How can a binder cover a patch of oily, aromatic side chains while also satisfying the acidic residues and backbone groups around it? That is the problem posed by this site, formed mostly by β-strands, on an allene oxide cyclase barrel-like domain-containing protein from an Acidimicrobiia bacterium.

Target sequence: MKVARSLSVICLAAAASIAGGTRVAGGPPQTSTETTRGLEETFVEVVPTCDNSGEPVTITTVSNVVEHITLFDDGREHSTFSQTGRFVAMSMDDPPAQVARGRFTLRGGFNANGNTVNGTFTFSVRGRTADGERISFHATEHFNVRPDGTVNEVFRCHD

The binder is a nanobody (VHH) with three variable loops, CDR1 to CDR3, and this starting sequence: QVKLEESGGGLVQAGGSLRLSCAASGSISIFYSVGWFRQAPGKEREFVADIRIRDDDTYYADSVKGRFTIYRDNYKNTVYLQMNSLKPEDTAVYYCNARRFPFSPGYWGQGTQVTVSS

This is the structural model for those sequences.
Amino acid sequence: MKVARSLSVICLAAAASIAGGTRVAGGPPQTSTETTRGLEETFVEVVPTCDNSGEPVTITTVSNVVEHITLFDDGREHSTFSQTGRFVAMSMDDPPAQVARGRFTLRGGFNANGNTVNGTFTFSVRGRTADGERISFHATEHFNVRPDGTVNEVFRCHD
Amino acid sequence: QVKLEESGGGLVQAGGSLRLSCAASGSISIFYSVGWFRQAPGKEREFVADIRIRDDDTYYADSVKGRFTIYRDNYKNTVYLQMNSLKPEDTAVYYCNARRFPFSPGYWGQGTQVTVSS
């Protein structure tokens, strides 16, 4: 498994650049755009299906990411991102076996104010299983996180 | 901006237990998933455990299944990794990883060292 230089590093760099340890009170919003090409990541995921019925697999992606972040002087954050890439899914068996491969597009964003978050994403996957079955998956999620941490979400999916 | 901080690492004898914490500076509920990876010296980072925040489904690497348990506390905005029956091969730096969306790039913590002596 390769450890990718993640968006967390990119986000930390942008935050450190803006925050500088101390925010300037009353200043203008701090904006940045981060672009990462060829980002390689490995994680565990259930192969996306609209009924969430798959088994967990190890997914390796190679993708391009663009993130736009606005930090307001009152601590609010607005973020949008776009990601397009390829993936390979390997079973978690010993030895692992390829179970799927394909391409994906992920777009989304959120507004955060303390513990209150409103966000949305659109996630599309196209590919094939090892058995040759087509994968076509498109999902949109809208979510709201309330101050007490409870989540309200609307999820729509077609496969 | 949400930041992740790991804690709870340390030195423990084989057969012992530790509980790692991954605390978020904001709401943990903004994440689609939060999980743990580990990296031993000279090795690549490997998957340990993951929890889907919205439905609490959990996933484990075979090497830790039955010994480790991942769970969350939304009130504390924290995900925990309970590690039981520790073995010397569990020695590594443990990293918290959170993803806001499926397949999205992860937010990583700084890591916490776990050392298991024989």

Numbering runs sequentially along each chain and follows no antibody scheme. Every binding verdict is a prediction drawn from a modelled interface, so structures and outcomes alike are computed rather than measured. Each step edits the parent sequence, meaning the best design so far.

## Step 1: Position 27

What is the binding outcome of S27G, in CDR1?

Result: Impaired binding is predicted, and the parent sequence stays. The binder's Ser27 only grazes the target's Asn115, Val145 and Gly149, and Gly27 holds no lasting contact. The pose shifts, and the binder's Ile30 picks up target Val151. Such faint lost contacts explain little, though glycine's flexibility may loosen the loop.

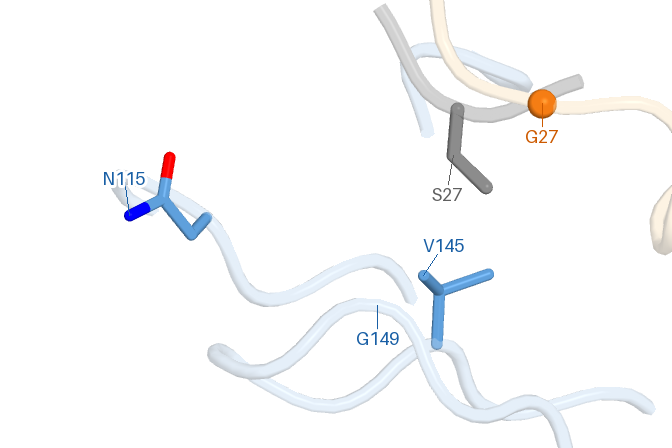
S27G with target Asn115, Val145 and Gly149, showing the old side chain in gray, the new residue in orange and the target's residues in blue. In every panel, a dashed line is a polar contact in that particular model; some don't hold up in repeat predictions, and the text doesn't count them.

## Step 2: Position 99

Which direction does binding move with R99L, in CDR3?

Result: Sharply downward in the prediction, so the edit is dropped. The binder's Arg99 rests against target Phe43 and hydrogen-bonds to the backbone of target Val44. With leucine, the complex has no reliable modelled arrangement. Leucine offers hydrocarbon without a charged, hydrogen-bonding tip, which suggests that oily contact alone is insufficient here.

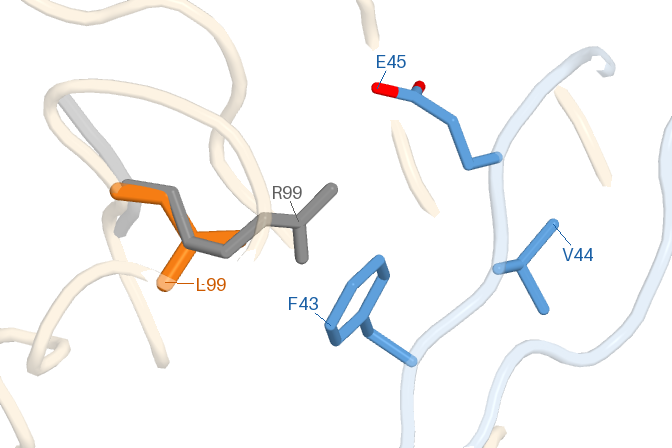
R99L, with the variant laid onto the earlier design's pose beside target Phe43, Val44 and Glu45.

## Step 3: Position 30

Does the binder attach better after I30F, in CDR1?

Result: Yes, it is predicted to attach better, and I30F enters the parent sequence. Ile30 touches the target's Val117, whereas Phe30 reaches both Val117 and Phe110. The larger ring probably covers more of this hydrophobic surface.

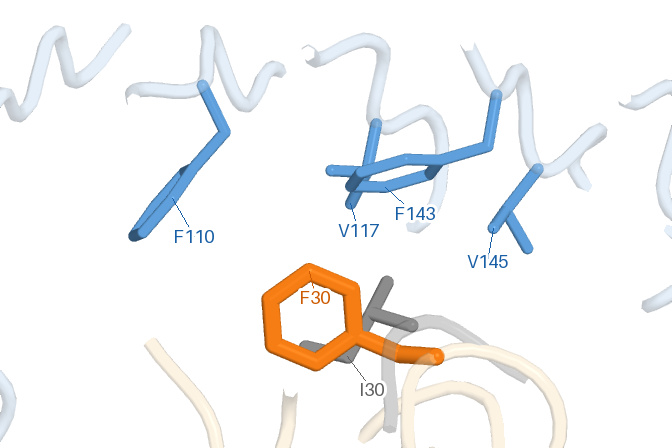
I30F with target Phe110, Val117, Phe143 and Val145.

## Step 4: Position 105

How would you characterise binding after P105A, in CDR3?

Result: Essentially unchanged binding is predicted, so the edit is not adopted. Pro105 lies against the target's Leu39 and Gln83, while Ala105 hydrogen-bonds to Gln83 through its backbone. Unlike proline, alanine has a backbone NH to donate. The binder's Phe37 also meets target Thr42, and these gains may roughly offset the lost packing.

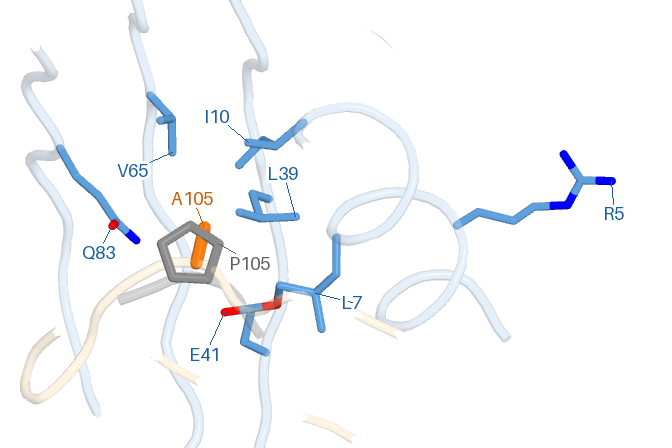
P105A among target residues including Leu39, Glu41, Val65 and Gln83.

## Step 5: Positions 105 and 106

Which way does binding move with P105A and G106S together in CDR3?

Result: Upward, by prediction, and both edits join the parent sequence. Ala105 again trades proline's packing for a backbone hydrogen bond to target Gln83. Gly106 merely skims the target's Arg5, Ser6, Leu7 and Glu41, whereas Ser106 hydrogen-bonds to Glu41. A hydroxyl suits a carboxylate well. Since P105A alone makes little difference, serine appears to supply the gain, at least alongside Ala105.

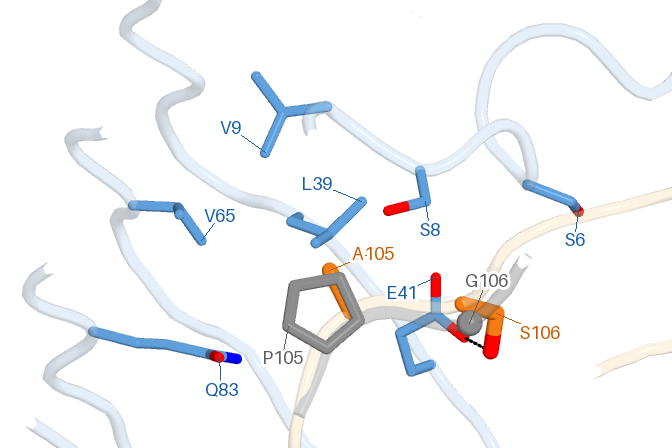
P105A and G106S with target residues including Ser6, Leu39, Glu41 and Gln83.

## Step 6: Positions 103 and 104

Does the binder hold the target better after F103E and S104G, both in CDR3?

Result: No, it is predicted to hold far less well, and neither edit is kept. The binder's Phe103 nestles among the target's Phe43, Pro48, Ile59, Phe87, Phe104 and Phe123, with a backbone hydrogen bond to Gln83. The binder's Ser104 lightly brushes target Gln83 and Leu106. The variant cannot be placed with confidence. Burying a charge in this oily pocket is probably costly, but glycine may also unsettle the loop, and the two effects are not separated.

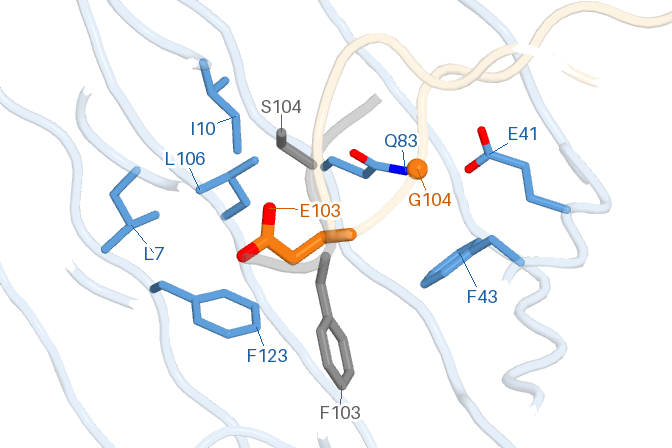
F103E and S104G with target residues including Phe43, Gln83, Leu106 and Phe123.

## Step 7: Positions 27 and 59

What becomes of binding with S27E in CDR1 and Y59D in CDR2?

Result: Modelled binding is impaired, and the parent sequence stands. Glu27 loses serine's faint contacts and finds no stable partner. The binder's Tyr59 lies on target Val44 and Pro56; Asp59 keeps Pro56 and forms a salt bridge with target Arg5.

The pose shifts, however. The binder's Arg99 gains a hydrogen bond to the target's Val44 backbone and its Pro102 meets target Leu7, but its Arg52 comes near the like charge of Arg5. In CDR1, Ser29 loses its hydrogen bond to target Gly149, and Phe30 leaves target Phe110 and Val117. These costs seem to outweigh the new salt bridge, though neither edit can be singled out.

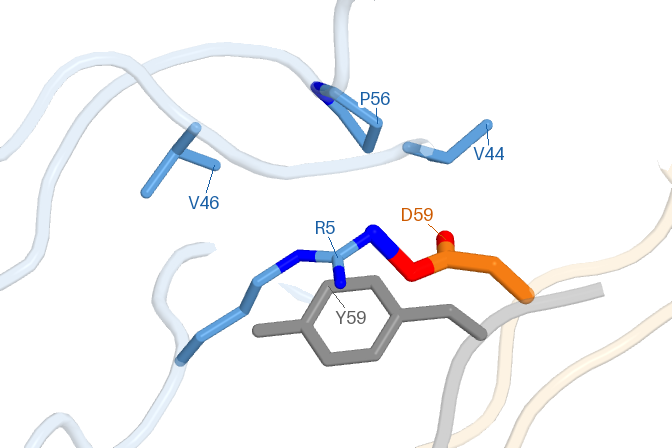
Y59D with target Arg5, Val44, Val46 and Pro56.

## Step 8: Position 99

In which direction does R99K, in CDR3, take binding?

Result: Predicted binding rises, and R99K is carried forward. In the parent sequence, Arg99 leans on target Phe43. Lys99 keeps that contact and adds a salt bridge to target Glu41, while the binder's Arg100 gains contact with target Phe143. Both side chains at 99 are positive, so lysine's advantage probably lies in where it places the charge.

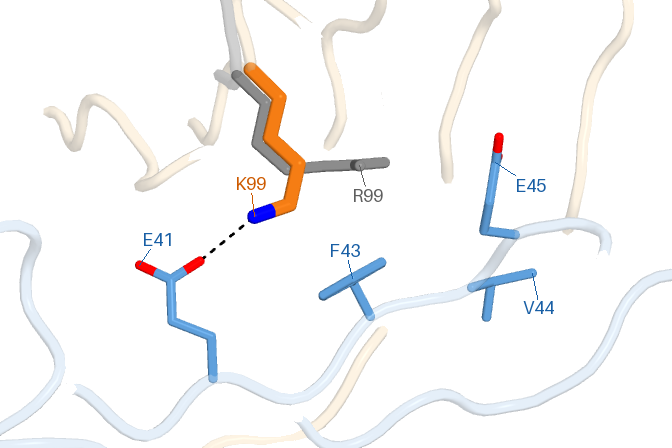
R99K with target Glu41, Phe43, Val44 and Glu45.

## Step 9: Position 99

Could you say whether the binder attaches better after K99I?

Result: No, it is expected to attach far less well, so Lys99 stays. Isoleucine cannot reproduce lysine's salt bridge to target Glu41, and no convincing pose emerges to show whether contact with target Phe43 survives. Together with R99L, this suggests a need for a long, positive side chain.

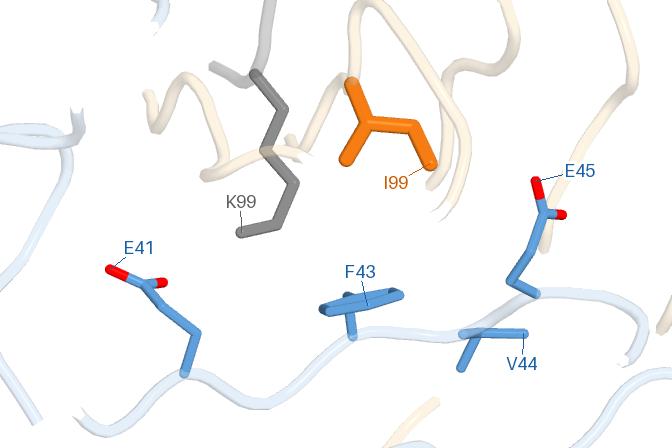
K99I with target Glu41, Phe43, Val44 and Glu45.

## Step 10: Position 103

What is the binding outcome of F103N, in CDR3?

Result: Severely impaired binding is predicted, and Phe103 is retained. It contacts the target's Phe43, Glu45, Pro48, Ile59, Thr61, Phe87, Phe104 and Phe123, and its backbone bonds to Gln83. With asparagine, the binder's placement becomes uncertain. This edit isolates the position, and the likely explanation is that a small polar amide neither fills the pocket nor suits its hydrophobic lining.

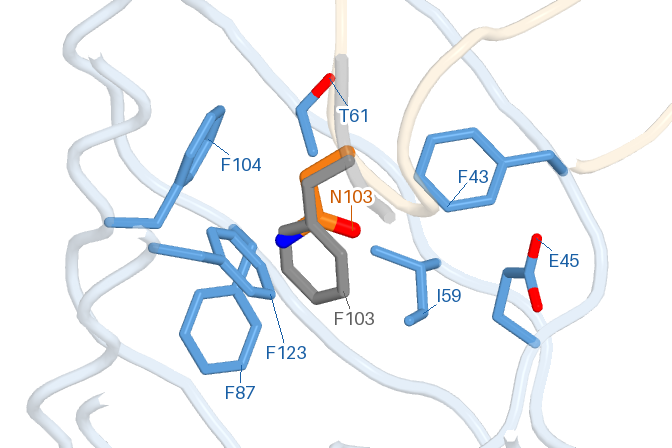
F103N with target residues including Phe43, Ile59, Phe87, Phe104 and Phe123.

## Step 11: Positions 59 and 106

Where does binding go with Y59R in CDR2 and S106N in CDR3?

Result: Steeply downward, as computed, and both edits are discarded. In the parent sequence, Tyr59 covers target Val44 and Pro56, and Ser106 hydrogen-bonds to target Glu41 through both backbone and side chain. The variant yields no trustworthy pose. Arginine may suit the nonpolar patch poorly, or asparagine may misalign the bonds to Glu41; either or both could be responsible.

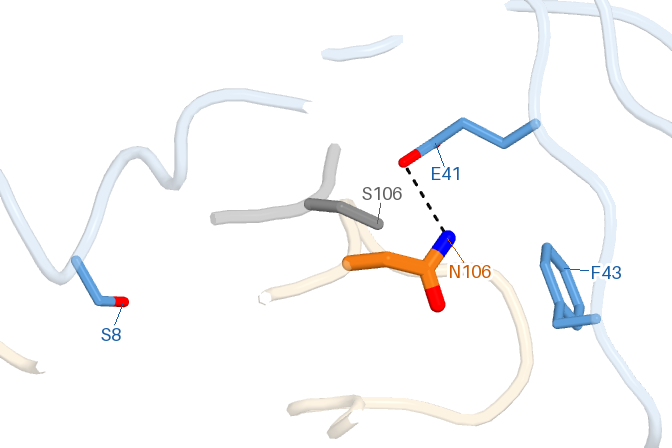
S106N with target Ser8, Glu41 and Phe43.

## Step 12: Positions 59 and 103

Is attachment better after Y59W in CDR2 and F103I in CDR3?

Result: No, it is predicted to be much poorer, leaving the parent sequence as it is. Tyr59 contacts target Val44 and Pro56, and Phe103 fills the target's aromatic pocket, but their replacements cannot be reliably located. Isoleucine may lack the reach and flat face of phenylalanine, and tryptophan may be too bulky. The pairing leaves each edit's share unknown.

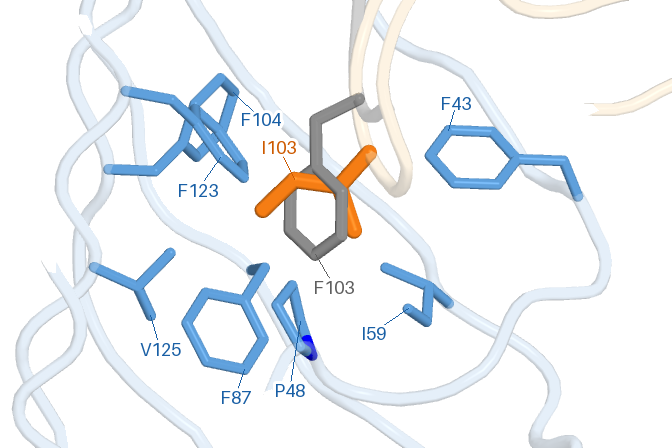
F103I with target residues including Phe43, Pro48, Phe87, Phe104 and Phe123.

## Step 13: Position 106

How does binding fare with S106G, which restores the original CDR3 glycine?

Result: Greatly impaired binding is predicted, so Ser106 remains. Both hydrogen bonds to target Glu41 disappear, and Gly106 has no persistent contact. As the pose shifts, the binder's Ser29 and Tyr32 lose hydrogen bonds to target Gly149 and Glu45. Its Phe30 exchanges target Phe110 for Phe143 and Val145, and its Phe37 meets target Val44. Serine thus appears to help hold the whole interface in register.

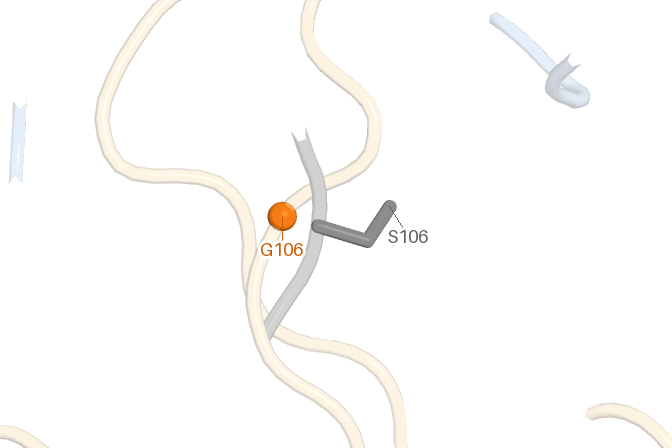
S106G, with the old binder laid onto the new pose and no target residue close enough to draw.

## Step 14: Position 104

Which direction does binding take with S104N, in CDR3?

Result: Far downward in the prediction, and the edit is set aside. The binder's Ser104 makes only glancing contact with target Glu41, Gln83 and Leu106, yet asparagine leaves no dependable pose. The contacts do not explain this. Perhaps the loop has little room here, or relies on serine for its shape.

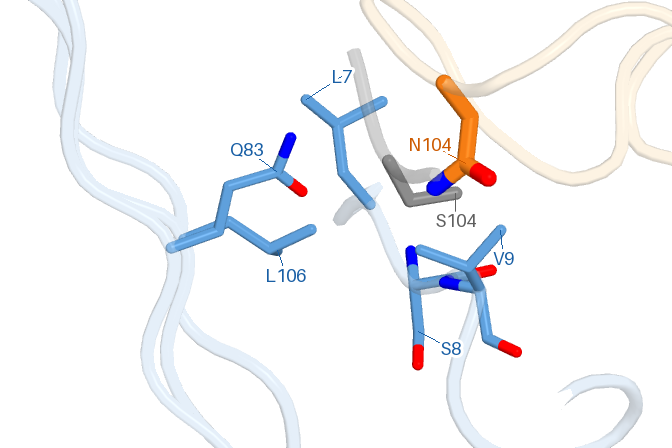
S104N with target Leu7, Ser8, Val9, Gln83 and Leu106.

## Step 15: Position 100

Does the binder attach better after R100Q, in CDR3?

Result: No, it is predicted to attach about as before, and the parent sequence keeps Arg100. Arginine lies against target Phe143, while glutamine lies against target Phe110. One aromatic neighbour replaces another, suggesting that positive charge matters little at this position.

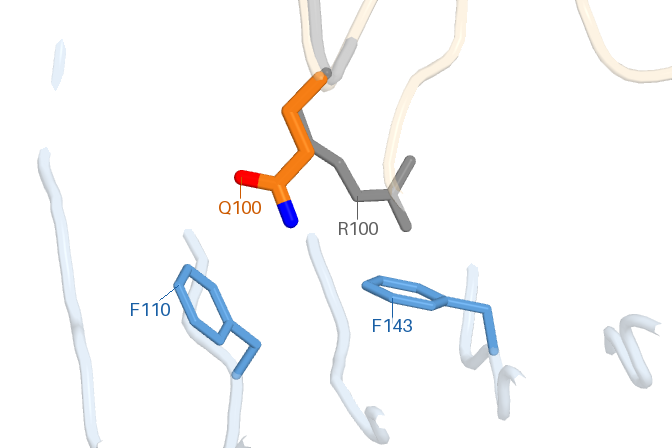
R100Q with target Phe110 and Phe143.

## What does this target want from a binder?

The best design carries I30F, R99K, P105A and G106S. Its modelled interface is confident, and it is predicted to bind far better than the starting nanobody.

Final sequence: QVKLEESGGGLVQAGGSLRLSCAASGSISFFYSVGWFRQAPGKEREFVADIRIRDDDTYYADSVKGRFTIYRDNYKNTVYLQMNSLKPEDTAVYYCNAKRFPFSASYWGQGTQVTVSS

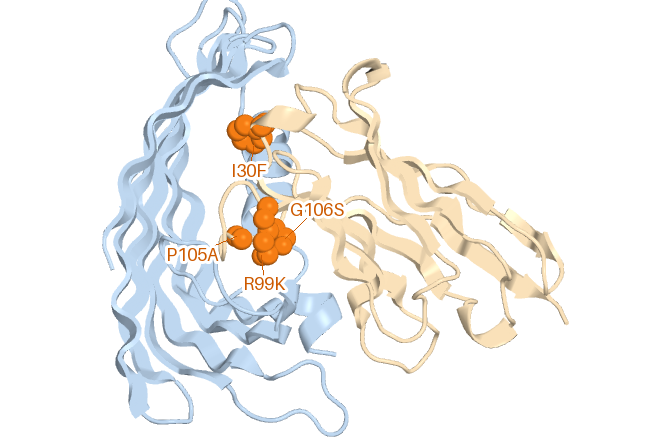
The whole final complex, with the target pale blue, the binder pale orange and the side chains changed by I30F, R99K, P105A and G106S as orange spheres.

The predictions favor a hydrophobic CDR3 core. The binder's Phe103 fills the aromatic pocket, and its unedited neighbours Phe101 and Pro102 cover further target phenylalanines. In CDR1, phenylalanine at 30 extends the packing across target Phe110 and Val117.

Around that core, they favor well-placed polar partners. Lysine at 99 and serine at 106 both engage target Glu41, while alanine at 105 offers its backbone to target Gln83. The binder's Arg52 forms a salt bridge with target Glu45, and its Arg54 with Glu141 and Glu153, although no step tests either. Position 100 accepts arginine or glutamine.

The predictions disfavor leucine or isoleucine at binder position 99, asparagine at 103 or 104, and glycine at 27 or 106. Keeping Tyr59 is the cautious choice, since its replacements appear only alongside other edits. Small residues deserve care too, as even serines with faint contacts can matter to predicted binding.